The target was a DUF4926 domain-containing protein from an unclassified Chamaesiphon.

Target sequence: MKNPELFDVIELLIDLPAHSLCAGDRGAICEEYGNSQYEVEFTNSDGESIALVALSIDSFVIVWRSASKTWVPIAEKIQAILSALPEDNLSKVFEFARSVHNERISA

Starting nanobody, numbered sequentially along its chain: QVQLVESGGGLVQAGGSLRLSCAASGSSISDDDIGWYRQAPGKQRELVAAIVSPSTFFYADSVKGRFTLSRDNAKNTVYLQMNSLKPEDTAVYYCNVNGRSNYWGQGTQVTVSS

Here is the predicted structure of the unmutated complex.
């Protein structure tokens, strides 16, 4: 997955209770700090800023590429998540994926 | 399971306005990413405006400042307000839920006369 860029929209992979944010919440990159650290602005549904948080690239996935004006496909988002997982977690993902695949065939 | 119906198109003189609606049924689209696309005869469908939930909006350069997106979650509907219309905006307009490429509506025709 390409590195995050300014104004990309991201989705959290972790909870941030200090900011009342949860995994799945979305923000836009507003500053790049280097060392895979990014400033992300989170807004409510009215567009009001609710948090400005410095985040490691490992804590989010990109969902919208601002420069190319494209959505990130689900398969690419999944791959980004998997690339950061330890072997034990990857084994759990594989077992789940196999289960979903088997249900599709049975259907 | 989600059905999308576009409406609000028509014939309008250059400089005029139209408001397109994308009404969803079968399930809520309040948390979904929504794109408005247009396709003129002989051209590829192009993205003109998008909501990246919850509050990030994209507009193609050709429509910036003239088109405005809004969402009414109570009506399960997304709107595209089109002002200062030009003949080159003539196209069939479609809305689509990102990540569900099989959910294309039938579209609504917009025709802008000079």
């Amino acid at each position: 997955m390409k590195n995050p860029e300014l104004f990309d929209v991201i989705e959290l992979l972790i909870d941030l209770p200090a900011h009342s944010l949860c995994a799945g919440d979305r923000g836009a990159i507003c500053e790049e700090y280097g060392n895979s650290q990014y400033e992300v602005e989170f807004t409510n549904s009215d567009g009001e800023s609710i948090a400005l948080v410095a985040l490691s690239i490992d804590s989010f996935v990109i969902v919208w590429r601002s420069a190319s004006k494209t959505w990130v496909p689900i398969a690419e988002k999944i791959q980004a998540i998997l690339s950061a997982l330890p072997e034990d977690n990857l084994s759990k993902v594989f077992e789940f994926a196999r289960s979903v695949h088997n249900e599709r065939i049975s259907a | 399971q989600v059905q999308l119906v576009e409406s609000g198109g028509g014939l309008v003189q250059a400089g005029g306005s139209l408001r397109l609606s994308c009404a969803a049924s079968g399930s809520s689209i309040s948390d979904d990413d929504i794109g408005w696309y247009r396709q003129a005869p002989g051209k590829q469908r192009e993205l003109v405006a998008a909501i990246v939930s919850p509050s990030t909006f994209f507009y193609a350069d050709s429509v910036k400042g003239r088109f405005t997106l809004s969402r009414d979650n109570a009506k399960n509907t997304v709107y595209l307000q089109m002002n200062s219309l030009k003949p080159e905006d003539t196209a069939v307009y479609y809305c689509n839920v990102n990540g569900r490429s099989n959910y294309w509506g039938q579209g609504t025709q917009v025709t802008v006369s000079s």

All structures and binding outcomes here came from computation rather than measurement.

The predicted affinity conferred by the first substitution, Asn98Leu, trailed far behind that of the starting baseline. In the binder's CDR3 loop, Asn98 had rested against the target's Trp71, but the leucine variant could not be placed with confidence. Leucine is similar in size, so the loss of the polar amide may have mattered.

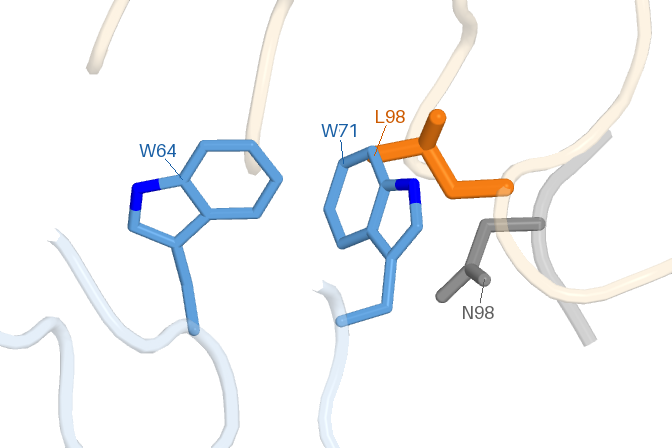
Asn98Leu is overlaid on the earlier pose, with the old side chain in gray, the new one in orange and target residues Trp64 and Trp71 in blue. Dashes in these pictures mark polar contacts in a single prediction; the discussion ignores those that don't recur across predictions.

Compared with the baseline, the binder carrying Pro54Arg showed essentially no change in predicted affinity. This CDR2 proline had only grazed the target's Arg26, Thr43 and Ser45, whereas arginine hydrogen-bonded to the Thr43 backbone. Meanwhile, binder Ser55 lost its bond to the backbone of target Asn44, and a backbone hydrogen bond to Arg26 passed from binder Ser53 to Val52. Gains and losses apparently cancelled, and proline stayed.

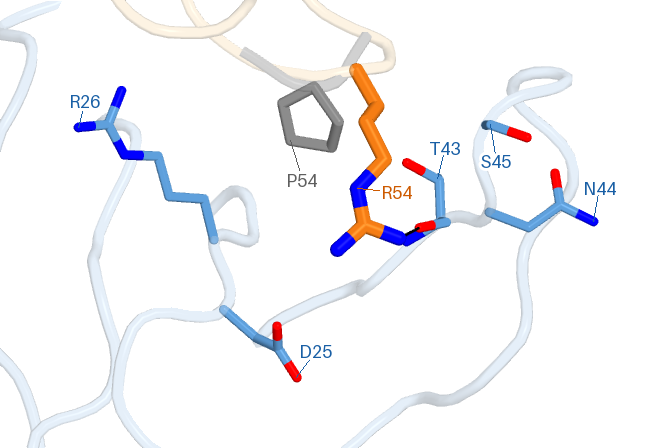
Pro54Arg is shown with target residues Asp25, Arg26, Thr43, Asn44 and Ser45.

Round three evaluated Ser53Gly/Asn98Thr, and the result was predicted to bind more loosely than the baseline. Ser53 had made a backbone hydrogen bond to the target's Arg26, and Asn98 had leaned on its Trp71. No reliable pose emerged for the variant, and the loss could not be assigned to either substitution alone.

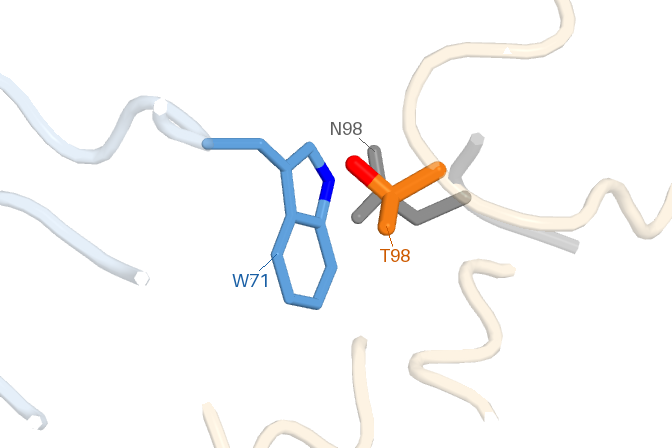
Asn98Thr is shown beside the target's Trp71.

Modelled binding after Ser53Thr remained comparable to the baseline. Threonine made the same backbone hydrogen bond to the target's Arg26 as serine had. The extra methyl group seemed to be tolerated without adding anything, so serine was retained.

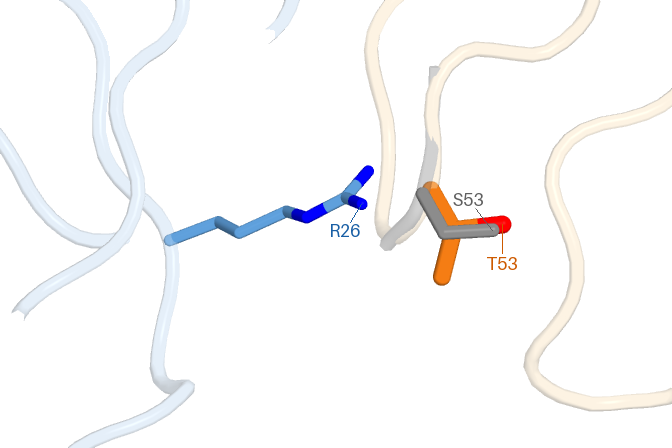
Ser53Thr appears next to the target's Arg26.

The computed affinity conferred by Val52Tyr fell far below the baseline's. In CDR2, Val52 had nestled against the target's Val9, Trp64 and Trp71, a hydrophobic cluster well suited to an aliphatic side chain. The variant had no dependable pose, possibly because a large, rigid ring could not fit in that space.

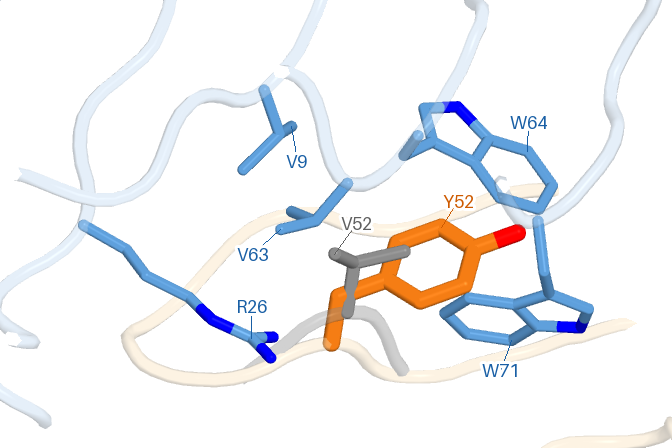
Val52Tyr is laid onto the earlier pose among target residues Val9, Arg26, Val63, Trp64 and Trp71.

Relative to the baseline, the binder carrying Ile34Val/Val52Trp showed a large loss of predicted affinity. Ile34, in CDR1, had only brushed the target's Trp71, while Val52 had sat in the hydrophobic cluster. The new contacts were uncertain. Crowding by tryptophan would agree with the tyrosine result, although a contribution from Ile34Val could not be excluded.

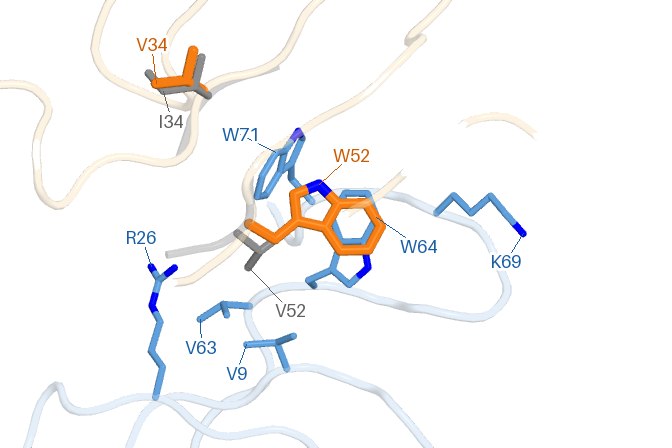
Ile34Val/Val52Trp is overlaid on the earlier pose near target residues including Val9, Trp64 and Trp71.

Next came Thr56Asp, which gave a looser predicted binder than the baseline. Thr56, in CDR2, had lain against the target's Val9, and the aspartate variant found no convincing placement. A carboxylate is costly to strip of water, which may have made it a poor neighbor for valine.

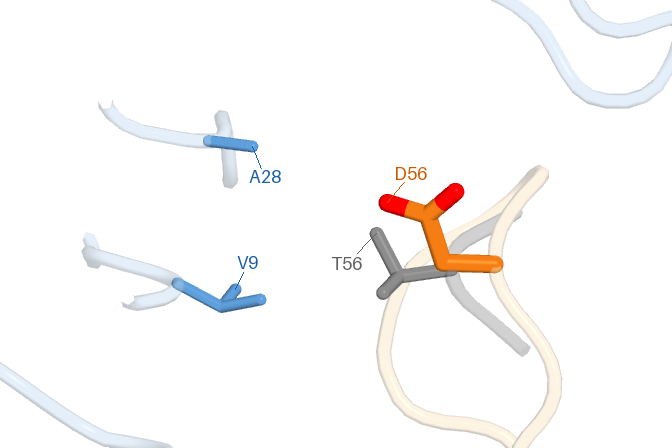
Thr56Asp is shown with the target's Val9 and Ala28.

Predicted binding deteriorated from the baseline after Asn98Ser. Without a trustworthy pose, the fate of the contact with the target's Trp71 was unclear. Serine is polar but shorter than asparagine, which suggested that this position needed reach as well as polarity.

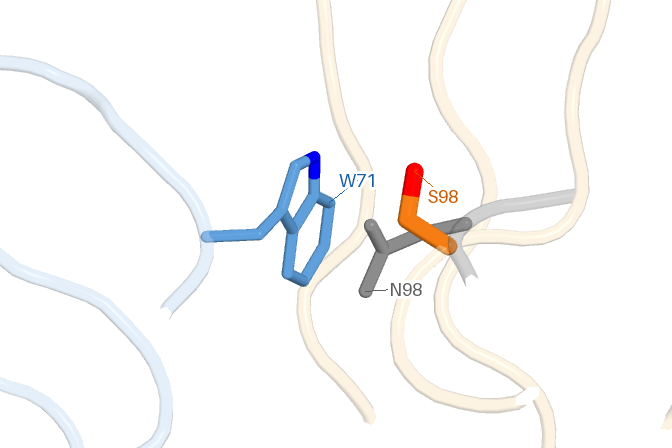
Asn98Ser appears beside the target's Trp71.

The affinity expected from Asn98Ile lagged far behind the baseline's. Once more, replacing the asparagine that lay against the target's Trp71 left the binding geometry unresolved. Both hydrophobic replacements had fared worse than the variants with small polar residues here, consistent with a role for the amide's shape and hydrogen bonding. The starting design was still the baseline.

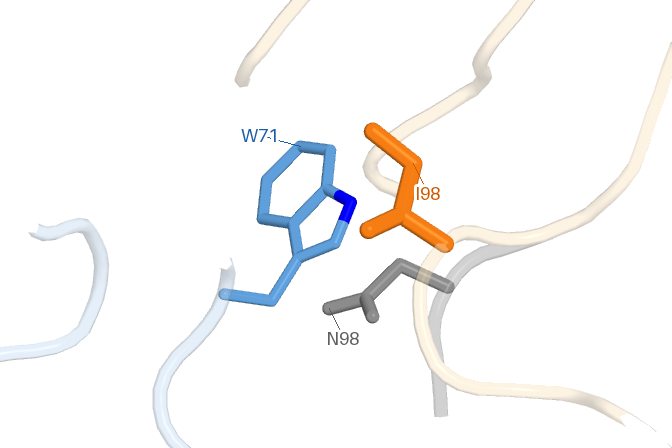
Asn98Ile is laid onto the earlier pose next to the target's Trp71.

In comparison to the baseline, the binder carrying Val52Ile showed a gain in predicted affinity. Isoleucine touched the same target residues as valine: Val9, Trp64 and Trp71. Its one extra carbon plausibly filled the space more snugly, without the bulk of an aromatic ring. This design became the new baseline.

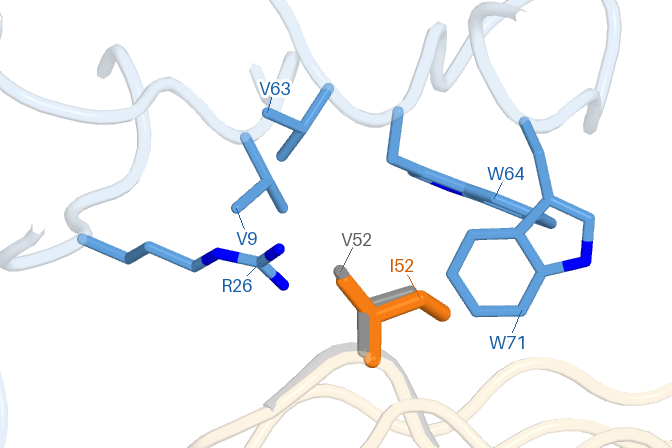
Val52Ile is shown among target residues Val9, Arg26, Val63, Trp64 and Trp71.

Round eleven tested Asp33Tyr/Gly99Asp, and the resulting nanobody was predicted to bind more tightly than the baseline. In CDR1, Asp33 had formed a salt bridge with the target's Arg26 and touched its Trp71, whereas tyrosine lay against Arg26. In CDR3, Gly99 had lacked a steady partner, but aspartate formed a salt bridge with the target's Lys77.

Elsewhere, the backbone hydrogen bond to Arg26 moved from binder Ser53 to Ile52, and binder Ala50 and Thr56 lost their packing against target Trp71 and Val9, respectively. Reaching a second basic residue while still engaging the first may have outweighed those losses. Neither substitution was tested alone, and both were carried forward.

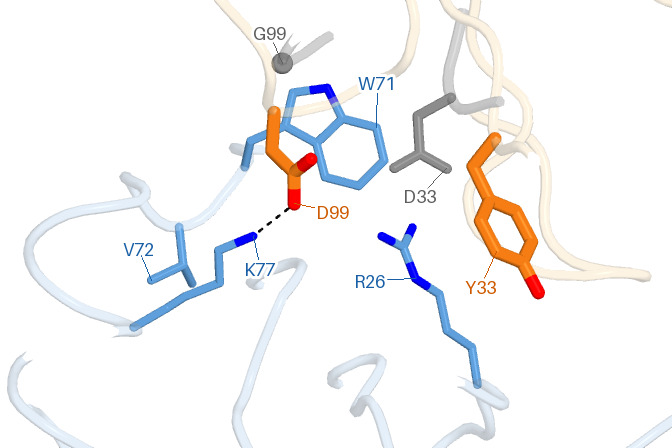
Asp33Tyr/Gly99Asp is shown with target residues Arg26, Trp71, Val72 and Lys77.

After Asp99Tyr, modelled binding deteriorated sharply from this new baseline. The salt bridge to the target's Lys77 disappeared, leaving tyrosine in only glancing contact with target Glu11, Arg26 and Lys77. Binder Ser55 gained packing against target Thr43, but that apparently could not replace the charge pairing. Aspartate stayed.

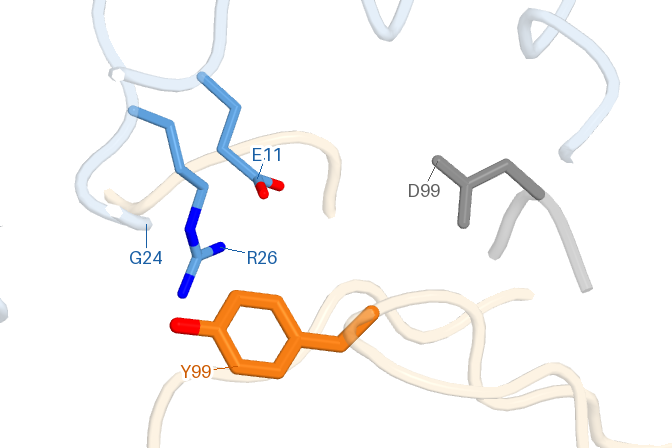
Asp99Tyr is shown near target residues Glu11, Gly24 and Arg26, with the old binder laid onto the new pose.

The predicted affinity conferred by Ser53Glu fell well short of the baseline's, a large loss. Serine by now only skimmed the target's Val9 and Arg26. Glutamate brushed those two along with target Gly27, Ala28, Glu41 and Thr43, and the binder shifted position. Since threonine had been tolerated earlier, the trouble may have been glutamate's length, or its negative charge near Glu41.

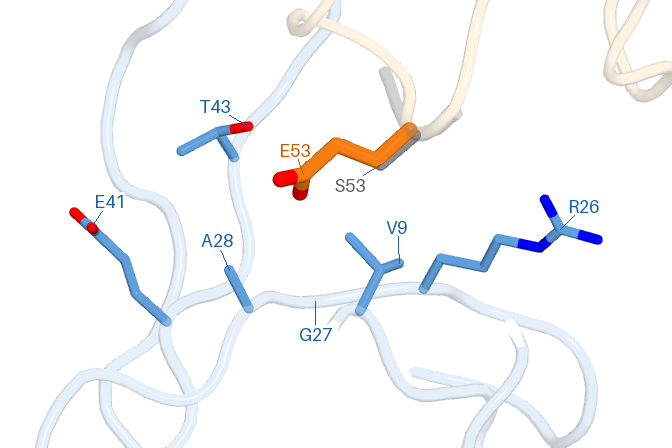
Ser53Glu appears among target residues Val9, Arg26, Gly27, Ala28, Glu41 and Thr43.

Against the baseline, the binder carrying Pro54His/Phe58Val showed a steep drop in computed affinity. Proline had rested on the target's Asn44 in this baseline, and histidine extended that contact to Thr43 and Ser45. Binder Ser55 and Thr56 also gained packing against target Thr43 and Val9, respectively. However, Phe58 in CDR2 had spanned the target's Trp64 and Lys69, while valine reached only Trp64. Losing the broad ring was a plausible cause, though this round did not isolate it.

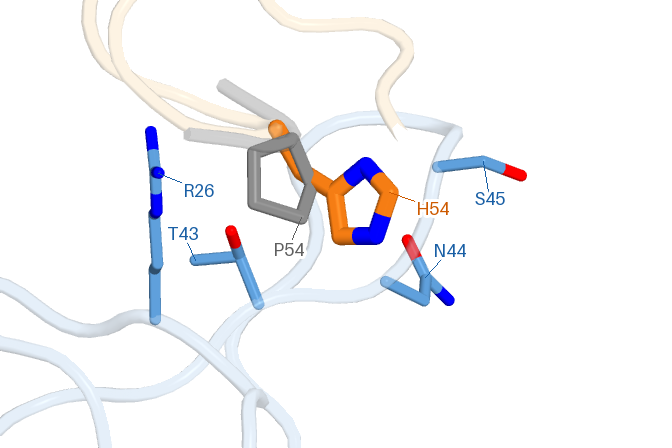
Pro54His is shown with target residues Arg26, Thr43, Asn44 and Ser45.

The next round evaluated Tyr33Phe/Phe58Ile, which was predicted to bind far more loosely than the baseline. The pair removed the hydroxyl from the tyrosine lying against the target's Arg26, along with the ring that met its Trp64 and Lys69. The variant could not be positioned reliably. A second setback on replacing Phe58 pointed toward that ring, but the hydroxyl may also have mattered.

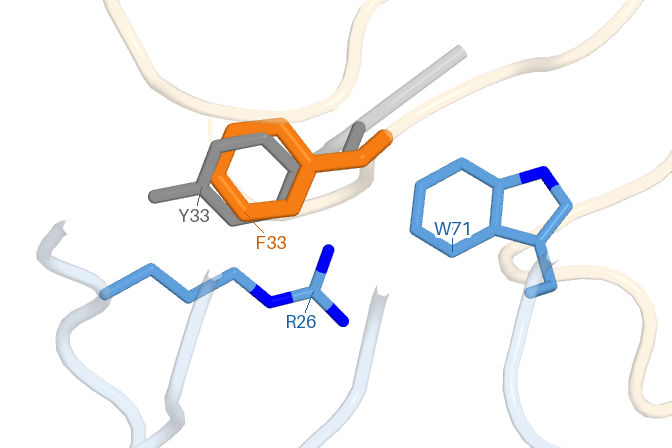
Tyr33Phe appears beside the target's Arg26 and Trp71.

Predicted binding improved over the baseline after Thr56Ile, and the substitution was kept. Threonine had been in only faint contact with the target's Val9, and isoleucine lightly touched both Val9 and Ala28. Such slight contacts did not fully explain the gain, although a preference for a nonpolar side chain would also fit the earlier loss with aspartate.

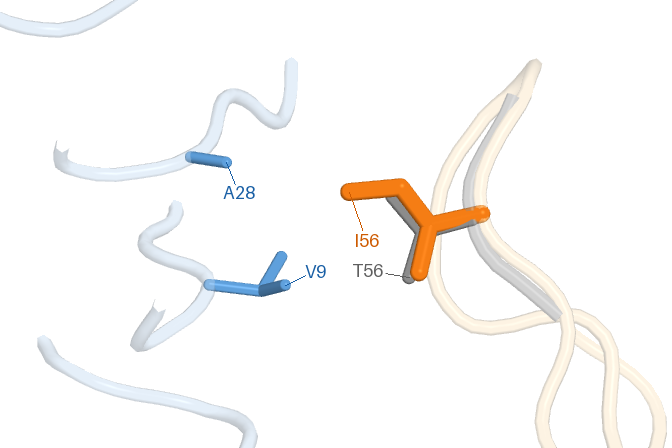
Thr56Ile is shown next to the target's Val9 and Ala28.

The best design overall carried Asp33Tyr/Val52Ile/Thr56Ile/Gly99Asp. It was predicted to bind far better than the starting nanobody, with moderate confidence in the modelled interface.

Final sequence: QVQLVESGGGLVQAGGSLRLSCAASGSSISDDYIGWYRQAPGKQRELVAAIISPSIFFYADSVKGRFTLSRDNAKNTVYLQMNSLKPEDTAVYYCNVNDRSNYWGQGTQVTVSS

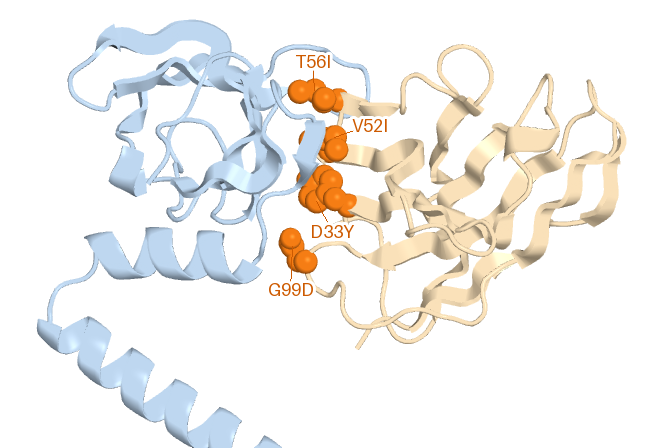
The final complex is shown with the target in pale blue, the binder in pale orange and the side chains that differ from the start as orange spheres.

Taken together, the predictions favored a binder that covered the target's Val9, Trp64 and Trp71 with well-fitted side chains. Binder position 52 touched all three and did best with isoleucine. Phe58 laid an aromatic ring across target Trp64 and Lys69, while Asn98 both contacted and hydrogen-bonded to Trp71 in the final model. Binder Tyr37, Leu47 and Ala50 also met the tryptophans, and Ser55 hydrogen-bonded to target Thr43, but these positions were never varied. Nor was binder Lys64, which sat near the like charge of target Lys69.

Around that core, the predictions favored an acid at binder position 99, which in the final model formed salt bridges with both Arg26 and Lys77 of the target, together with a tyrosine at 33 against Arg26. They also preferred a nonpolar residue at 56 and a small one, serine or threonine, at 53. They argued against aromatic bulk at 52, acids at 53 or 56, replacing Asn98 or giving up the charge at 99 and, less certainly, against removing the ring at 58.